The target is a glutathione peroxidase from Rhodobacterales, or possibly one domain of it, and the binder is a nanobody of 113 residues.

Target sequence: MKQIALALALTLPATTLSADPMQFTALEGGPLNLRDYAGHVVVVVNTASFCAYTPQYQALQQLHDSDEGITVVGLPSDDFGGQEYGTEEEVAEFCEAMFGITFPMSDILHVRGTQAHEFFDWVGTQDVAGAQAQWNFHKWIIAPDGTLAGSLPTAITPESAEMRDMIARARTM

Starting nanobody: DVQLQASGGGSVQAGGSLRLSCVASQNIDDSWTMGWYRQVPGSQRERVALILLGKTDYAGSVEGRFTISRDNAKNSIYLQMNNLKPEDSAVYYCRAGHEGSYWGQGTQVTVSS

Computed backbone of the complex, before any changes:
């Protein structure tokens, strides 16, 4: 006696996977997702180790330390002026040794061009003036609800009134 | 554009000392990331010492023996190298970072045992 088992084939719908603009790789390896800081104001900064504005790392660390509701995230890149190390280990060693950086940092990435991380495409879709970085140490302010609250250019320092005012507005969102 | 001129290399017996100098073509201040790097033929260039905003850092292999210093009035940085070992033999380069990243010409250090 042969039993004929009828196999029912289930077709699953094809899902299109989109790159998550908030998903990064951490400098040390492993995931770094900005959604994990929901409820905080997230200050995202594209960084470099050999830029005239590299001393802003000190004030960025102080900002990160100043309030449990603020998280700074660094995105290192050599896209502006070739002003970064070639390896993540070198970036990590520099940041720790020179500035004692403890805030999250991504791996070295692209901030412009066809290989730019999806975050930089996402900021361009937001109705926020000046959201495209023109140099190192540009700032993007992510509100607690995950929306882009604003953008500040390189010369606006982390301890400035402009930064303080942007963060205060972002907190209400 | 910044030009960097490194000098002070030479030959020395193990246990000896040398002082390297690097002169920048324009004014520098404490906001400049300055450093010394070294390279042996066939190897990657390695960081030896950094100075930025009055803070210094050293590769573990040279800590306690080498000292980086800065003299902004002379647009210069220095590397004092004491208790030199044969493994310190390399071409030494200075690097500057501010509005760009700039490298000096190398200066050869040779330590004989």
């Amino acid at each position: 006696m042969k039993q004929i088992a009828l196999a029912l084939a289930l077709t699953l719908p094809a899902t299109t996977l989109s790159a998550d603009p908030m998903q990064f790789t951490a400098l040390e390896g492993g995931p770094l997702n900005l959604r994990d800081y929901a409820g905080h104001v997230v200050v995202v900064v594209n960084t470099a180790s050999f830029c005239a504005y590299t001393p802003q790392y000190q004030a960025l660390q102080q900002l990160h330390d100043s309030d449990e509701g603020i998280t700074v995230v660094g995105l290192p890149s050599d896209d502006f002026g070739g002003q970064e190390y070639g390896t993540e280990e070198e970036v990590a060693e520099f940041c720790e040794a020179m500035f004692g950086i403890t805030f999250p940092m991504s791996d070295i990435l692209h901030v412009r061009g066809t290989q730019a991380h999806e975050f930089f495409d996402w900021v361009g879709t937001q109705d926020v003036a000046g959201a495209q970085a023109q140099w190192n140490f540009h700032k993007w302010i992510i509100a607690p609800d995950g929306t882009l609250a604003g953008s500040l250019p390189t010369a606006i320092t982390p301890e400035s009134a402009e930064m303080r005012d942007m963060i205060a507005r972002a907190r209400t969102m | 554009d910044v030009q960097l001129q490194a000098s002070g290399g030479g030959s020395v017996q193990a246990g000896g000392s040398l002082r390297l100098s690097c002169v920048a073509s324009q004014n520098i201040d404490d906001s400049w990331t300055m450093g010394w790097y070294r390279q042996v033929p066939g190897s990657q260039r390695e960081r030896v010492a950094l100075i930025l905003l009055g803070k210094t850092d050293y590769a573990g292999s040279v800590e306690g023996r080498f000292t980086i210093s800065r003299d902004n009035a002379k647009n210069s940085i220095y590397l004092q190298m004491n208790n030199l070992k044969p493994e310190d033999s390399a071409v030494y380069y200075c690097r500057a970072g501010h509005e760009g990243s700039y490298w000096g010409q190398g200066t050869q250090v040779t330590v004989s045992s």

The site combines loops carrying the target's Phe50, Ala52, Gln83 and Tyr85 with helices carrying Pro55, Glu93, Phe94, Met98 and Phe99. Numbering is sequential along each chain and follows no antibody scheme. All the structures and binding effects described here are computed, and none has been measured.

The starting design, our initial running best, meets the target's Phe50 and Ala52 with its CDR3 loop and the helices with CDR2. The binder's Thr33, in CDR1, touches both regions, and its framework residue Arg47 forms a salt bridge with the target's Glu93.

In the presence of G97E, predicted binding to the target appears greatly diminished. The binder's Gly97, in CDR3, only grazes the target's Phe50, and with glutamate there the model finds no convincing pose. A charged side chain may be hard to fit so near that ring, or the loop may need a backbone shape that glycine allows.

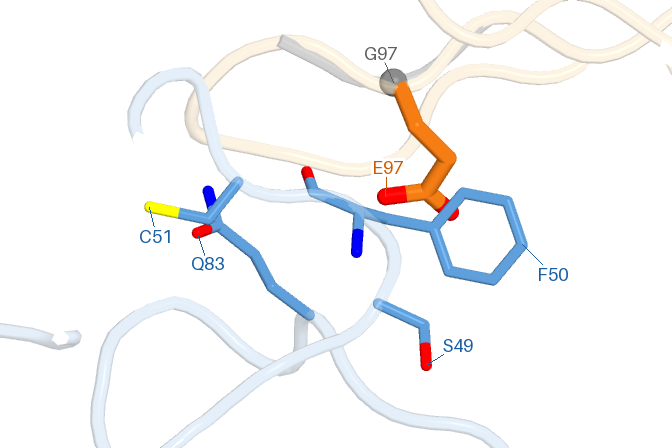
G97E laid onto the earlier pose near the target's Ser49, Phe50, Cys51 and Gln83, with the old side chain gray, the new one orange and target residues blue. Each close-up shows one of several predicted models, with close polar atoms joined by dashes; the text goes by what most predictions agree on, which may be fewer bonds.

It would seem that L53S, D57Y and S101Y together leave predicted affinity much lower. In CDR2, Leu53 rests against the target's Pro55 and Phe99, and Asp57 against its Ala97. Ser101, in CDR3, skims the target's Phe50, Gly82 and Gln83. The mutant cannot be placed reliably. Losing a hydrophobic side chain or adding either bulky ring could be responsible.

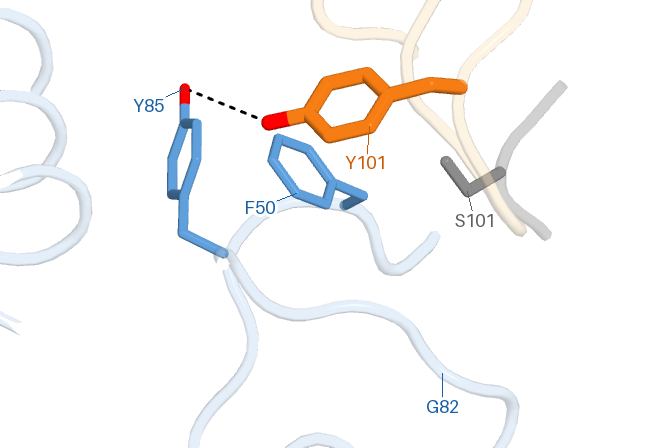
S101Y with the target's Phe50, Gly82 and Tyr85.

Combining T33V, L53E and H98Y leaves the nanobody a far weaker binder in the prediction. Thr33 normally lies against the target's Phe50 and Phe94, while His98, in CDR3, makes backbone-to-backbone hydrogen bonds with the target's Phe50 and Ala52. The mutant alters both and puts a charge in place of the nonpolar Leu53. No dependable complex emerges, and the three effects cannot be separated.

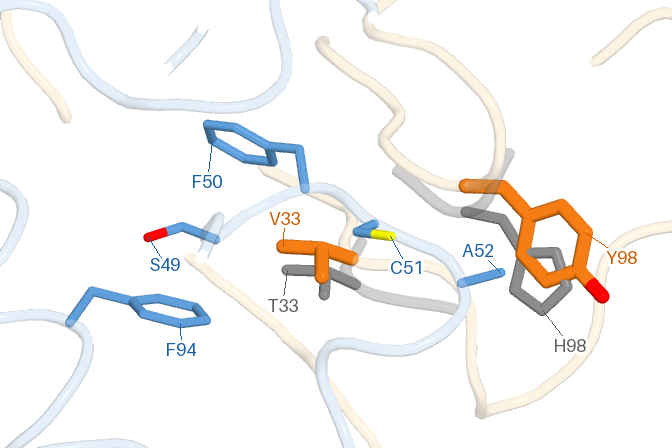
H98Y and T33V with the target's Ser49, Phe50, Ala52 and Phe94.

L53R alone probably leaves the nanobody binding much less tightly, according to the model. Leucine's contacts with the target's Pro55 and Phe99 give way to an uncertain pose. Serine, glutamate and arginine have now all appeared at this position in poorly rated mutants, which suggests that the patch wants a hydrophobic partner, though only arginine is tested by itself.

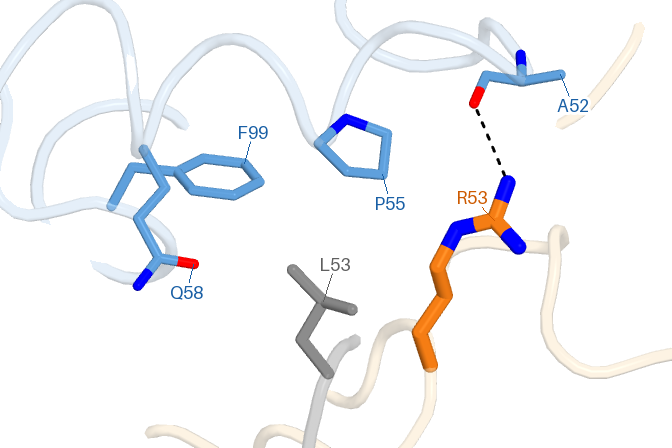
L53R with the target's Ala52, Pro55, Gln58 and Phe99.

With L52Y, K55R and H98Y, computed binding appears sharply diminished. In CDR2, Leu52 leans on the target's Phe99 and Lys55 brushes its Met98, while His98 holds the target's loop around Ala52. The mutant has no well-defined position on the target. Either tyrosine might crowd the interface, but the milder exchange of lysine for arginine cannot be cleared.

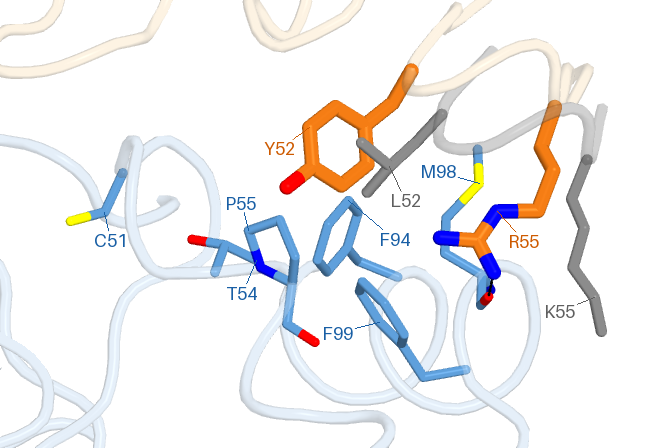
L52Y and K55R with the target's Thr54, Phe94, Met98 and Phe99.

S31M, K55F and G97V would seem to leave modelled affinity far lower. The original residues make only glancing contacts: Ser31, in CDR1, with the target's Pro55, Lys55 with its Met98 and Gly97 with its Phe50. Larger hydrophobic side chains might be expected to fill those gaps, yet no trustworthy pose results. A light contact need not mean spare room.

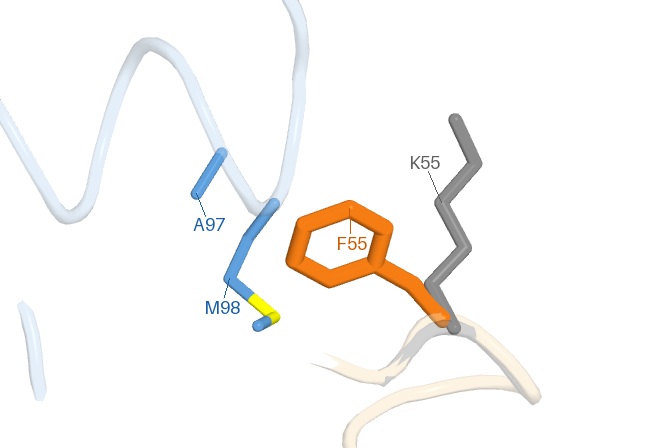
K55F laid onto the earlier pose near the target's Ala97 and Met98.

H98D is predicted to leave the nanobody a much weaker binder. His98 sits against the target's Ala52 and hydrogen-bonds to the backbone of Phe50 and Ala52, whereas the aspartate mutant fails to dock convincingly. Aspartate has the same backbone atoms, so the side chain seems to matter too. Histidine's size and shape may help seat the loop, which would also fit the tyrosine mutants.

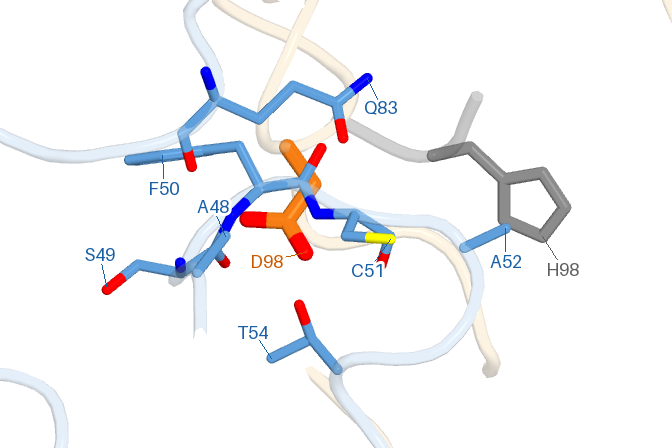
H98D laid onto the earlier pose near the target's Phe50, Cys51, Ala52 and Gln83.

Together, R95N, G97A and S101G probably leave the modelled nanobody binding far less tightly. All three lie in CDR3, where Arg95 presses against the target's Phe50 and the other two just reach it. The mutant's placement is unreliable. A shorter residue at 95, a methyl group at 97 or extra flexibility at 101 could each unsettle the loop.

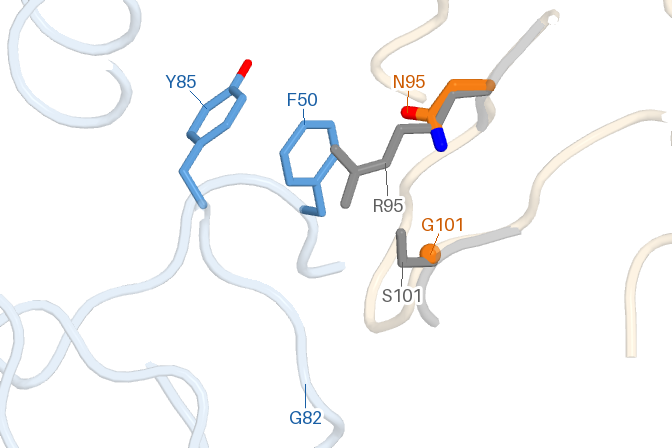
S101G and R95N laid onto the earlier pose near the target's Phe50, Gly82 and Tyr85.

In the presence of G100A, predicted binding appears enhanced. This CDR3 position only skims the target's Phe50 and Gln83, whether it holds glycine or alanine, so its own contacts do not explain the gain. Elsewhere, the binder's Arg47 now touches and hydrogen-bonds to the target's Tyr85, and Leu52 reaches the target's Met98, while Leu50 loses the target's Phe94. Alanine may stiffen the loop and subtly reseat the nanobody. G100A is carried forward in the new running best.

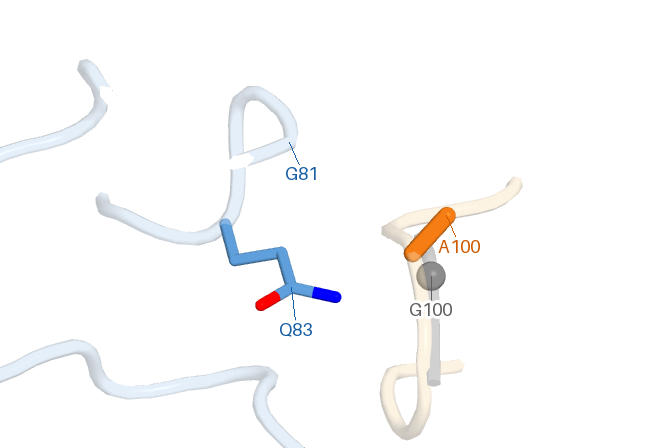
G100A with the target's Gly81 and Gln83.

It would seem that adding I51Y leaves computed affinity much lower. Ile51, in CDR2, has only a faint contact with the target's Met98, and the tyrosine mutant yields no credible pose. So slight a contact explains little. This position usually points into a nanobody's core, where a large ring might distort CDR2.

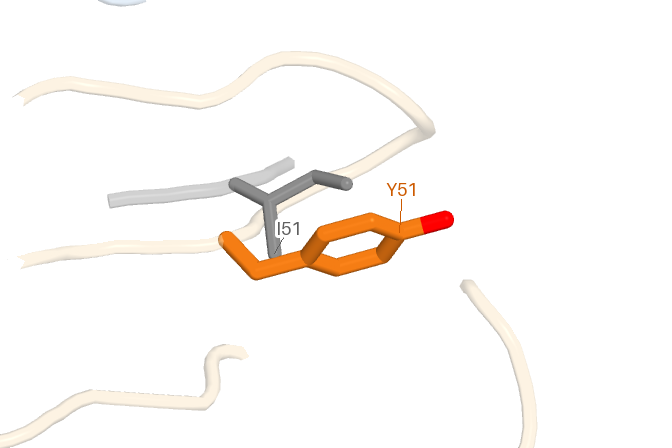
I51Y, with no target residue close enough to be drawn.

S31A, L50A and S101A leave the nanobody a stronger predicted binder. Ala31 grazes the target's Pro55 as serine did, and Ala101 stays in light contact with the target's loop around Gly82. In CDR2, Leu50 was set firmly against the target's Met98, whereas Ala50 just reaches Met98 and Tyr85.

Around them, the binder's Thr33 gains contact with the target's Ser49, framework Tyr37 meets the target's Tyr85, and Arg95 hydrogen-bonds to the backbone of the target's Gly82. In exchange, the binder loses hydrogen bonds from Arg47 to Tyr85 and from Glu99 to Gln83, along with Leu52's contact with the target's Phe94. Smaller side chains may let the surfaces settle together, though no single substitution can take the credit. All three join G100A in the running best.

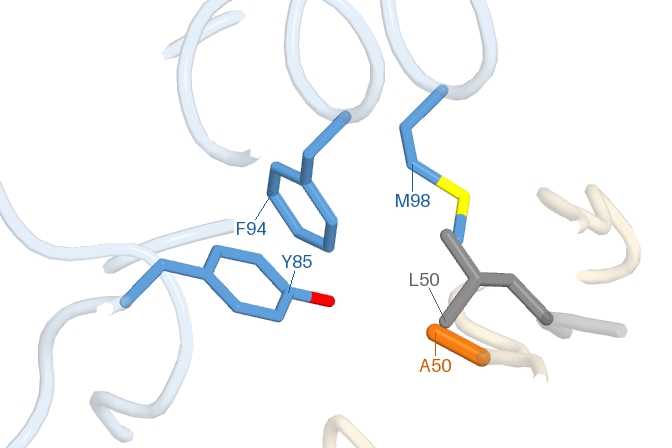
L50A with the target's Tyr85, Phe94 and Met98.

Probably, T33H, L52V and H98V leave the nanobody binding much less tightly in the model. In the running best, Thr33 hydrogen-bonds to the backbone of the target's Ser49, and Leu52 nestles against the target's Thr54, Met98 and Phe99. His98 ties into the target's Phe50, Ala52 and Gln83. Reshaping all three well-connected residues leaves no clear binding arrangement, and the blame cannot be apportioned.

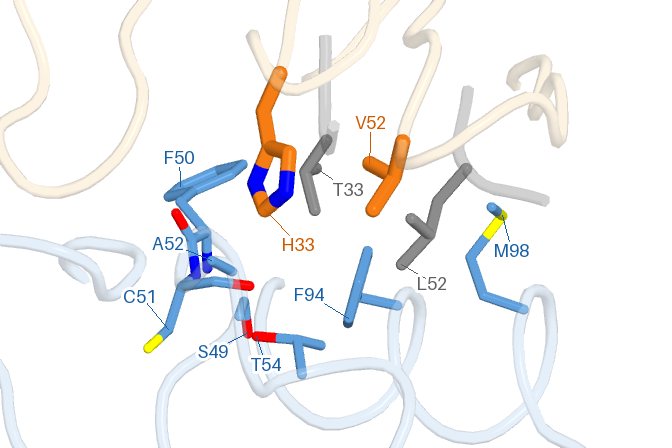
T33H and L52V with the target's Ser49, Phe50, Thr54, Phe94 and Met98.

With T33V alone, modelled binding appears greatly diminished. Valine is nearly the same shape as threonine and still lies against the target's Phe50 and Phe94. It has no hydroxyl, however, and both the hydrogen bond and the contact with the target's Ser49 disappear. The binder's Leu53 also loses the target's Phe99. The position seems to need a small hydrogen-bonding side chain, consistent with histidine also appearing in a poorly rated mutant.

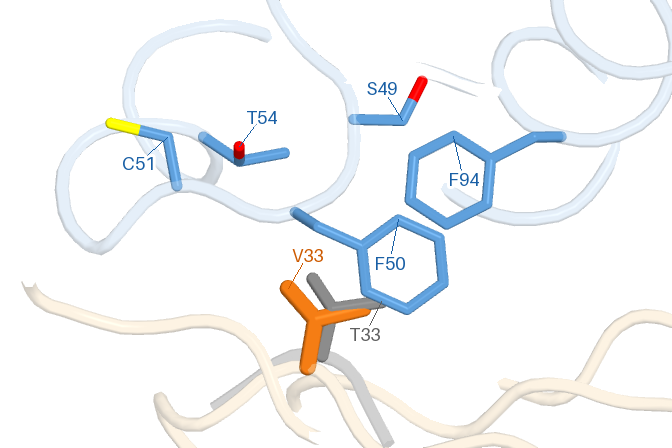
T33V with the target's Ser49, Phe50 and Phe94.

G97V by itself would seem to leave predicted affinity far lower. Glycine's light touch on the target's Phe50 is replaced by a complex the model cannot settle on. Glutamate and valine each do large damage alone, and alanine belongs to a mutant that fares poorly too. Limited space or backbone geometry is therefore a likelier explanation than charge.

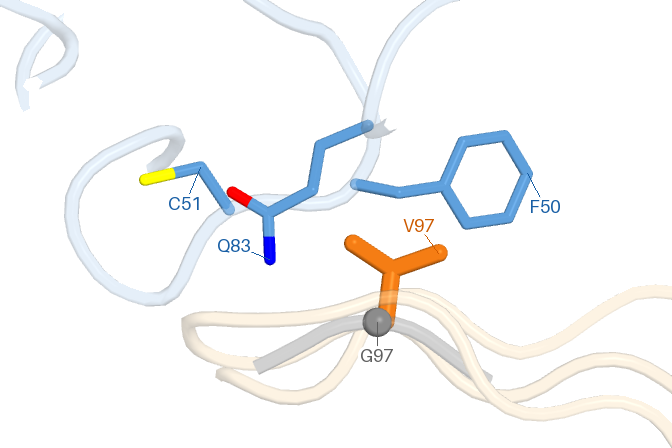
G97V laid onto the earlier pose near the target's Phe50, Cys51 and Gln83.

R95N leaves the nanobody a much weaker binder, as computed. Arginine lies along the target's Phe50 and reaches the backbone of its Gly82 with a hydrogen bond. Asparagine makes only marginal contact with Phe50 and loses that bond, and the binder's Thr33 also loses contact with the target's Ser49. Asparagine is polar too, but is probably too short to do both jobs.

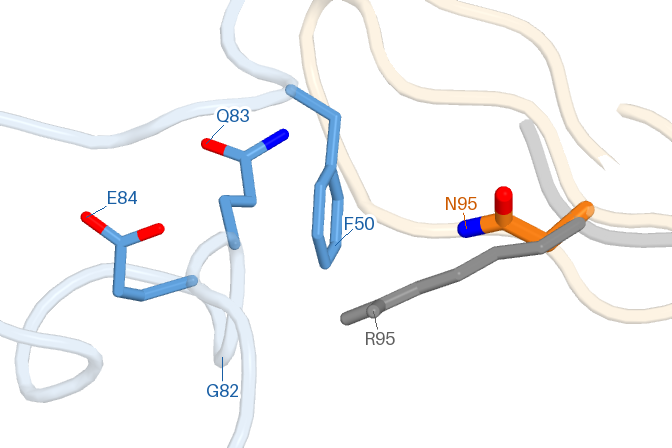
R95N with the target's Phe50, Gly82, Gln83 and Glu84.

The best design overall carries S31A, L50A, G100A and S101A. It is predicted to bind far better than the start, and its interface is modelled with confidence.

Final nanobody: DVQLQASGGGSVQAGGSLRLSCVASQNIDDAWTMGWYRQVPGSQRERVAAILLGKTDYAGSVEGRFTISRDNAKNSIYLQMNNLKPEDSAVYYCRAGHEAAYWGQGTQVTVSS

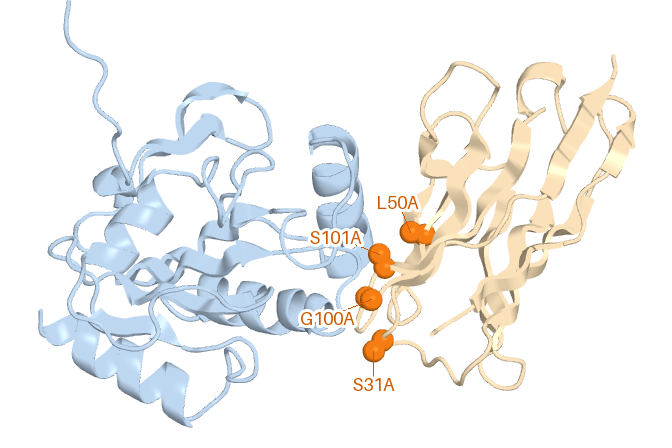
The whole final complex, with the target pale blue, the binder pale orange and side chains that differ from the start as orange spheres.

Against this target, the predictions favor a binder that surrounds Phe50 and hydrogen-bonds to the nearby backbone. The binder's Thr33 offers a small hydroxyl-bearing side chain to Ser49, its long Arg95 spans Phe50 and Gly82, and its His98 pairs with Phe50 and Ala52. On the helices, the binder's Leu52 and Leu53 provide hydrophobic cover for the target's Thr54, Pro55, Met98 and Phe99, with the evidence firmest for Leu53. The framework helps as well, with Arg47 forming a salt bridge to the target's Glu93 and joining Tyr37 against the target's Tyr85, although neither framework residue is tested by substitution.

Around those anchors, the predictions favor small residues: glycine at binder position 97, alanine at 100, where the final backbone hydrogen-bonds to the target's Gln83, and alanines at 31, 50 and 101 as a group. They argue against a charge at 53, aspartate at 98, removing the hydroxyl at 33, shortening the side chain at 95, and adding bulk at 51 or 97, however lightly those last two touch the target.